Researcher: The target is a bacterial ribonuclease HII: MNNKNKQHKHNCKFIVGIDEAGRGPLAGPVCVGAVGTKLKNKDEKLKILEGIKDSKKLSAKKREEWFKVLRENPEFECHHIFVSNEAIDKFGIRKAVIFGAEKVLEKFSRQPDLVLLDGSLYAPGKYNQETIIKGDEKIPLIAAGSIVAKVSRDRVMINMHQKYPEYCFNEHKGYGTKKHFEKIIKHGFCEIHRKTFCGSVVSLAKNG

The starting binder is a nanobody: EVQLVESGGGLVQAGGSLRLSCVASGITLSSYYTAWYRQPPGNERDWVATIRGGKTDYADSVKGRFTVSRDNAKNTLYLQMNSLEPEDTATYYCWDMQEQIWGQGTLVTVSS

Predicted starting complex, target first:
């Protein structure tokens, strides 16, 4: 009863925005993030999402603030899925991300009426869907998905730093920075490295 | 609704043993990655042990003394702590990677 004023009623669609984080790193999982809400249509603009931006354009502090907004507002349903570095090595990053999109959609309490996906992502054919180039810059709900993915993945990499402090995962989040290359040369690979991504890393570090 | 609840902490003499439990509700601990961390008084949280797809791993400071295990039927993660030392005094937390949640912690105090 008391929450009826927070929900759009008649003719609302349940629409989900999806994006991933961590496609390029040399270590750690990839994360697919998704945010669902009721909208009149895909073009409706929500006041609560006003000012939301692609996760890469936000400071870590701002991303955490938006993540809190999304998680605490009952009008949003937020989910994420991690796909391990082992799965990435076995099946490739493209299949890993597509699998993540499928699995994150299965976490929703009901099948979405429309799925909006960033870039080259797609969902299983049973979903009504649109893939939007630079969707995280154009579509607030995709930007929300990008924030869920990025915050969730960054927290994992910070925790992995506590297990593998020699690689500085708290700083570069597994991306192929000069520091990360130097640590791989010094210490070798650890269990969360994507071995199929690292084939040229040693020769690049030796030449730099 | 999703939560992790740690128990089994308490006061123990050096050389003693304790078994910690972490009971999950709202999720299945058969998920990919769960871990124990600890926070000594006045210090940052440190990694202790991980169970990942049936494989276990331990911080150097606890290897040979601590054993992590999981009971899927009870949806429970365990930490068996033997040969306890005063340096093991901390609040112990379990963590689930998939849901990004921590338990409330259980205090372990090891007296000399």
């Amino acid at each position: 009863m008391n929450n009826k004023n927070k929900q759009h009623k008649h003719n609302c669609k349940f629409i989900v925005g999806i994006d991933e984080a961590g496609r390029g790193p040399l270590a750690g999982p990839v994360c697919v993030g998704a945010v669902g809400t009721k909208l009149k249509n895909k073009d409706e603009k929500l006041k609560i999402l006003e000012g939301i931006k692609d996760s890469k354009k936000l400071s870590a502090k701002k991303r955490e603030e938006w993540f809190k907004v999304l998680r605490e507002n009952p009008e949003f349903e937020c989910h994420h899925i991690f796909v391990s570095n082992e799965a990435i090595d076995k099946f490739g990053i493209r299949k890993a991300v597509i699998f993540g999109a499928e699995k994150v959609l299965e976490k929703f309490s009901r099948q979405p009426d429309l799925v909006l996906l960033d870039g080259s992502l797609y969902a299983p054919g049973k979903y009504n869907q649109e893939t939007i180039i630079k969707g995280d810059e154009k579509i607030p709900l995709i930007a929300a998905g990008s924030i869920v993915a990025k915050v969730s993945r960054d927290r994992v990499m910070i925790n992995m730093h506590q297990k593998y402090p020699e690689y500085c995962f708290n700083e570069h989040k597994g991306y192929g920075t000069k520091k990360h290359f130097e640590k791989i040369i010094k210490h070798g690979f650890c269990e969360i490295h994507r071995k199929t991504f690292c084939g040229s890393v040693v020769s690049l570090a030796k030449n730099g | 609704e999703v939560q992790l609840v740690e128990s089994g902490g308490g006061l123990v003499q050096a050389g003693g043993s304790l078994r910690l439990s972490c009971v999950a509700s709202g999720i299945t601990l058969s998920s990919y990655y769960t871990a124990w961390y600890r926070q000594p008084p006045g210090n940052e949280r440190d990694w202790v042990a991980t169970i990942r797809g049936g494989k276990t791993d331990y911080a150097d400071s606890v290897k040979g003394r601590f054993t992590v295990s999981r009971d899927n039927a009870k949806n429970t993660l365990y930490l068996q702590m033997n040969s306890l030392e005063p340096e093991d005094t901390a609040t112990y937390y379990c963590w689930d990677m998939q849901e990004q949640i921590w338990g409330q912690g259980t205090l372990v105090t090891v007296s000399s």

With each chain numbered sequentially, how does this design sit?

Modeller: It has no reliable placement on the target. All structures and binding outcomes here come from computation, not experiment.

Researcher: Step 1 makes two replacements in CDR3, M97Y and Q100E. What happens?

Modeller: The modelled interaction gets much stronger, and this design becomes the parent. A defined pose appears, with Y97 resting against the target's P29, F82, V156 and M160, and E100 forming a salt bridge with its R155. An aromatic ring suits that hydrophobic patch and an acid suits the arginine, but the gain belongs to the pair.

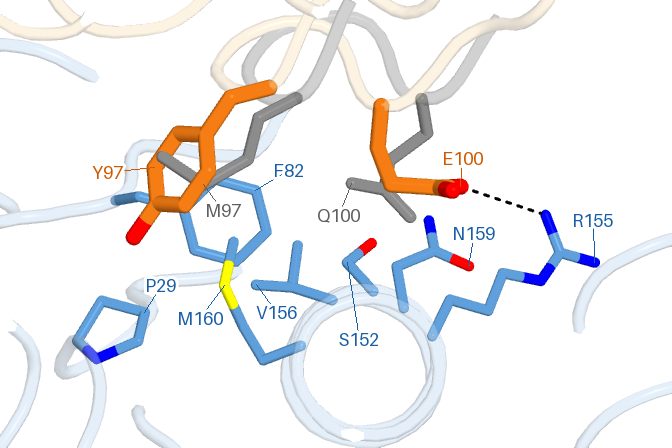
M97Y and Q100E, with old side chains gray, new ones orange and target residues blue, including F82, R155 and V156. In every panel, a dashed line is a polar contact in that particular model; the description keeps to bonds found in a majority of the models.

Researcher: What about Y32G in CDR1 together with Y97H?

Modeller: That is predicted to weaken binding greatly, so the parent stays. Y32 lies against the target's S84 and hydrogen-bonds to its E86. Glycine removes that side chain, while histidine puts a smaller, more polar ring at the hydrophobic patch. The pose becomes uncertain, and either replacement could be responsible.

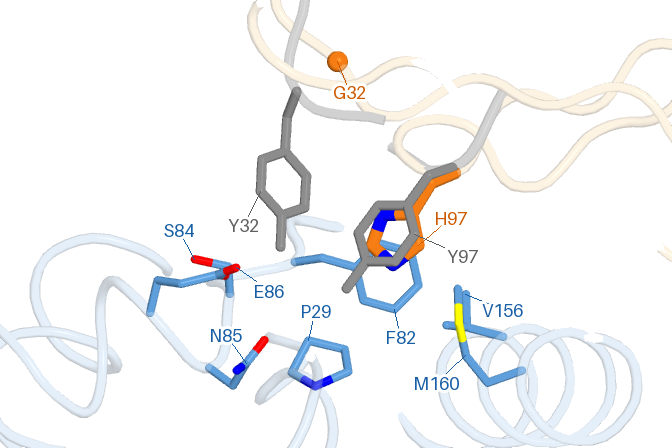
Y32G and Y97H laid onto the parent's pose, near the target's F82, S84, E86 and V156.

Researcher: And Y97F alone?

Modeller: The modelled interface deteriorates, and tyrosine is kept. Phenylalanine touches the same four target residues, though the binder's W95 loses contact with the target's M160. The hydroxyl may help position the loop, but the contacts show no direct role for it.

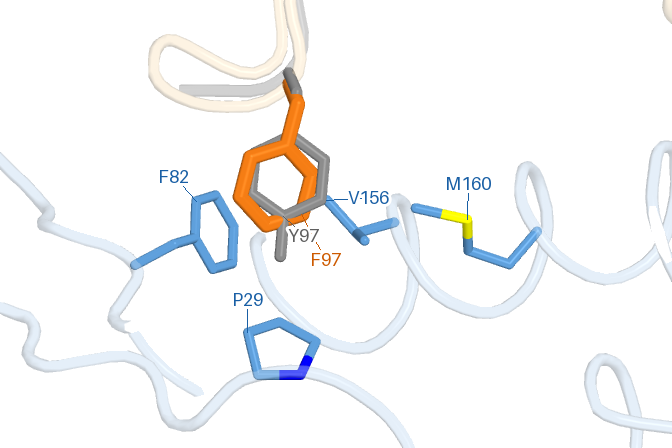
Y97F with the target's P29, F82, V156 and M160.

Researcher: Step 4 is Y33S, in CDR1. How does it fare?

Modeller: The modelled interaction gets much weaker. In the parent, Y33 leans on the target's M160; with serine, no dependable pose remains. A small polar side chain probably cannot cover the methionine as the ring does. Y33 stays.

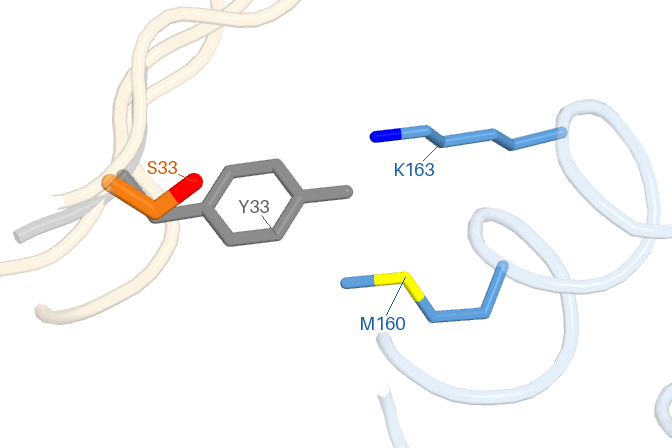
Y33S beside the target's M160 and K163.

Researcher: What does Q98F do in CDR3?

Modeller: It is predicted to weaken binding sharply and is dropped. Q98 meets a target strand, hydrogen-bonding through its own backbone to H80 and through its side chain to the backbone of F82, which it also rests against. Phenylalanine cannot make that side-chain bond, which may be why the placement becomes unreliable.

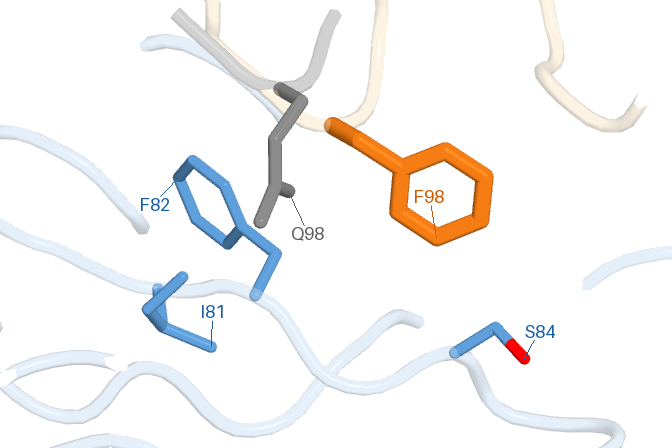
Q98F near the target's I81, F82 and S84.

Researcher: How about G53R, in CDR2?

Modeller: The modelled interface improves, and R53 joins the parent. Glycine has no lasting contact with the target, whereas arginine forms a salt bridge with its E86. The long, positive side chain seems to make use of an idle position within reach of an acid.

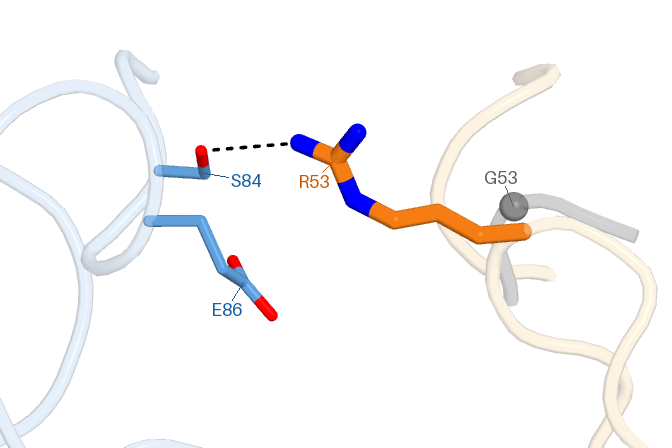
G53R with the target's S84 and E86.

Researcher: Step 7 tries Y33V. What is the result?

Modeller: A much weaker modelled interaction, so the parent is unchanged. The tyrosine's contact with the target's M160 gives way to an uncertain pose. Valine is hydrophobic yet fares badly, as serine does, which suggests that the position needs reach or a broad ring.

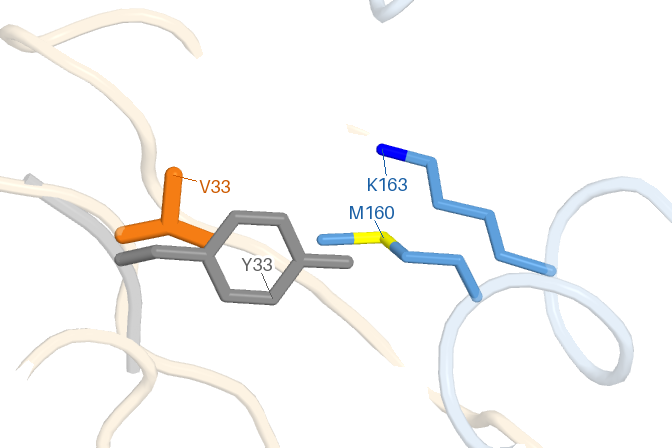
Y33V beside the target's M160 and K163.

Researcher: And R52S in CDR2, combined with W95V in CDR3?

Modeller: The modelled interface deteriorates severely, and neither is kept. R52 forms salt bridges with the target's E86 and E191, while W95 lies across V156, N159 and M160 on a target helix. The variant gives up both a charge and a large ring and has no settled pose, so this step cannot separate their effects.

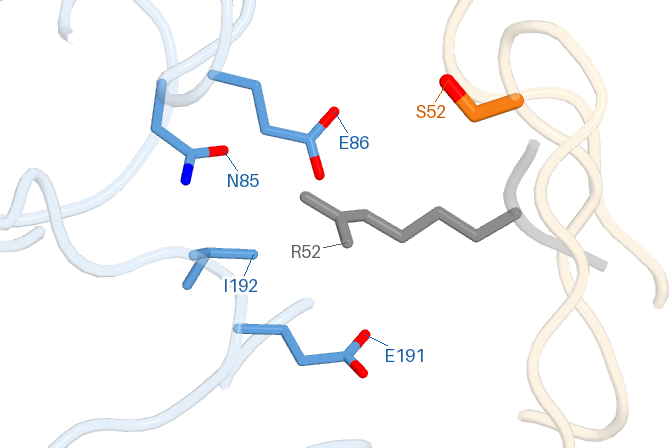
R52S near the target's N85, E86, E191 and I192.

Researcher: What follows from D57T in CDR2 with E100D?

Modeller: Together they are predicted to weaken binding greatly, and the parent stands. D57 pairs with the target's K163, though it also lies near the like-charged E191. E100 touches the target's R155 and V156 and bridges to the arginine. Threonine removes one charge, aspartate shortens the reach of the other, and either might account for the loss of a reliable pose.

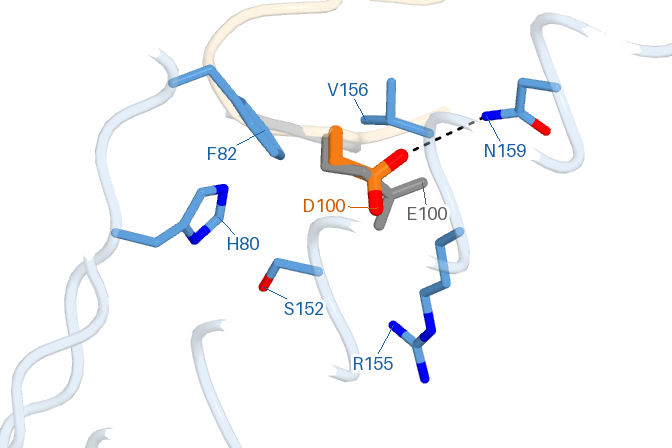
E100D with target residues including F82, R155 and V156.

Researcher: Step 10 is Y97I. What changes?

Modeller: The modelled interaction becomes far weaker, so Y97 remains. With isoleucine in place of the ring covering the target's P29, F82, V156 and M160, the nanobody has no clear placement. Since phenylalanine preserves those contacts, a flat aromatic shape seems to matter beyond hydrophobicity alone.

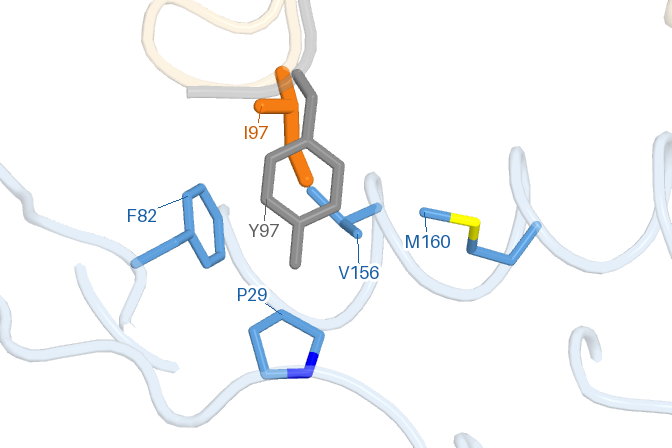
Y97I with the target's P29, F82, V156 and M160.

Researcher: And T50D, in CDR2?

Modeller: It is predicted to strengthen binding greatly, giving a new parent. Threonine only grazes the target's K163, but aspartate forms a salt bridge with it, joining the binder's D57 at that lysine. CDR3 contacts shift too: E100 trades the target's V156 for F82, and Y97 leaves its M160. The added charge pair is the likeliest source of the gain.

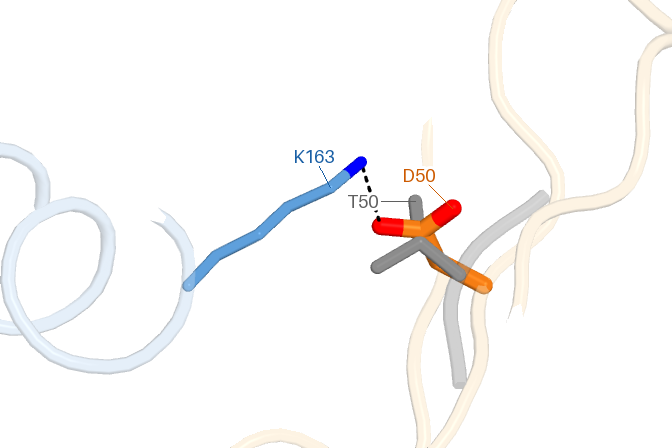
T50D beside the target's K163.

Researcher: What does R52H do?

Modeller: The modelled interaction gets weaker, and arginine is retained. R52 now hydrogen-bonds to the target's N85 as well as bridging to E86 and E191; the shorter, mostly neutral histidine merely brushes E86. Y97 regains the target's M160, but Y32 loses its bond to E86, Q98 its bond to the F82 backbone, and E100 its contact with F82. The arginine may therefore steady the wider interface.

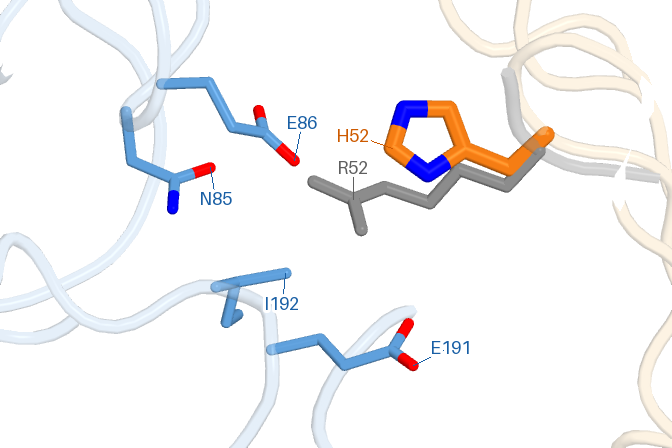
R52H near the target's N85, E86, E191 and I192.

Researcher: Step 13 is D50E. How does that compare?

Modeller: The modelled interface deteriorates sharply, so D50 stays. Glutamate keeps the salt bridge to the target's K163 and also lies against it, while the binder's W95 loses the target's V156. The extra carbon may disturb the fit, but these contacts do not explain so large a drop.

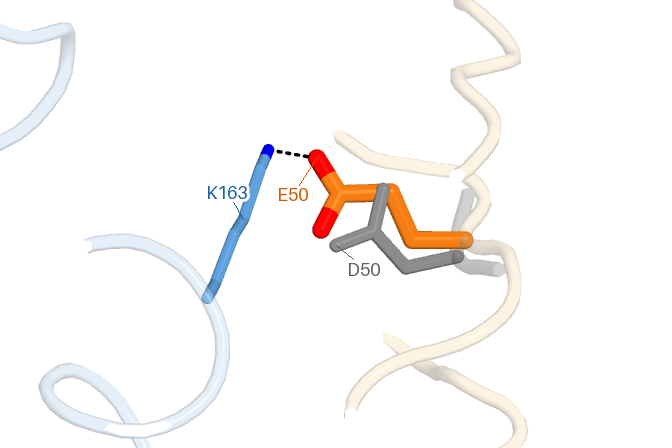
D50E beside the target's K163.

Researcher: What about Y32W with R52F?

Modeller: The pair is predicted to weaken binding substantially and is not carried forward. W32 still rests on the target's S84 but lacks the hydrogen bond to E86. F52 makes no sustained contact, giving up the target's N85, E86 and E191, although Y97 recovers its M160. Lost polar bonds probably explain the decline, but the share of each replacement is unknown.

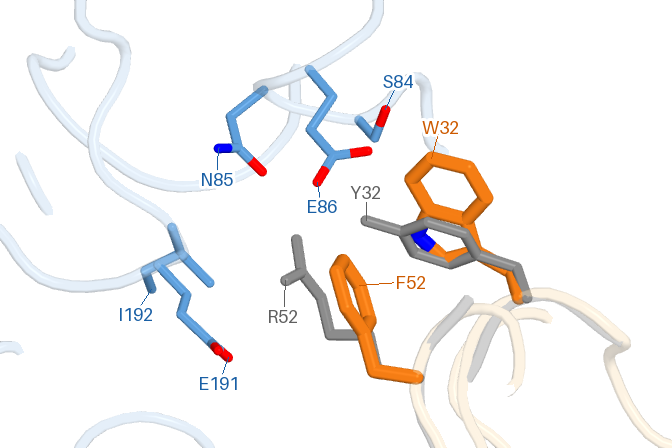
Y32W and R52F with target residues including S84, E86 and E191.

Researcher: And W95V by itself?

Modeller: The modelled interaction is much weaker, and the parent holds. Tryptophan spans the target's V156, N159 and M160, whereas the valine variant has no trustworthy pose, presumably because so much packing surface is gone. The replacement is thus damaging in this parent even with R52 intact.

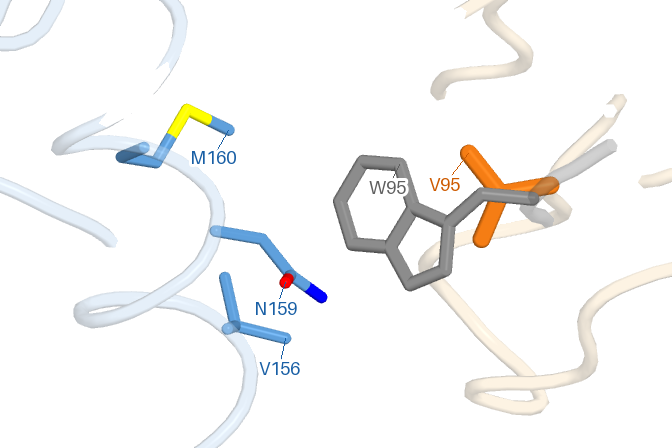
W95V with the target's V156, N159 and M160.

Researcher: Which design comes out best overall?

Modeller: The one from step 11, carrying T50D, G53R, M97Y and Q100E. It has a confidently modelled interface and is predicted to bind far more strongly than the start.

Its sequence is: EVQLVESGGGLVQAGGSLRLSCVASGITLSSYYTAWYRQPPGNERDWVADIRRGKTDYADSVKGRFTVSRDNAKNTLYLQMNSLEPEDTATYYCWDYQEEIWGQGTLVTVSS

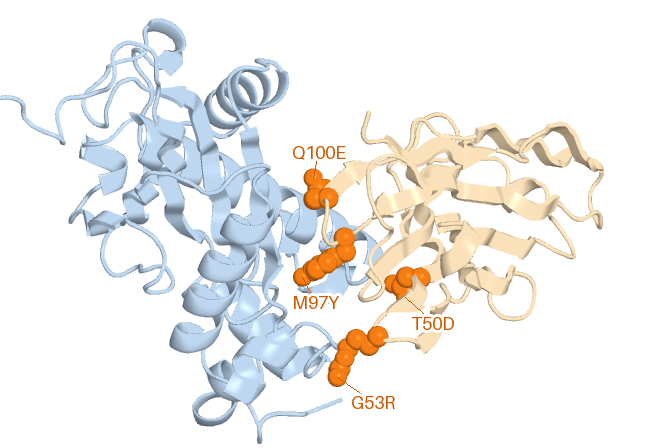
The whole final complex, with the target pale blue, the binder pale orange and side chains that differ from the start as orange spheres.

Researcher: So what does this target want from a binder?

Modeller: The predictions favor large aromatic side chains over the target's P29, F82, V156 and M160, supplied by the binder's Y33, W95 and Y97, with tyrosine preferred to phenylalanine at 97. Around them, they favor complementary charges: the binder's R52 and R53 at the target's E86, with R52 also reaching E191; D50 and D57 at its K163; and E100 at its R155. Hydrogen bonds run from the binder's Q98 to the target's strand and from Y32 to its E86.

Other contacts go untested. The binder's E99 pairs with the target's K107, and framework residues Y37, W47 and W102 meet the target helix around N159, Q162 and K163.

The predictions argue against shrinking the rings at binder positions 33, 95 and 97, removing the charge at 52, or replacing the amide at 98 with a nonpolar ring. Matching charge is not enough either: at binder position 50, they clearly favor the short aspartate over glutamate.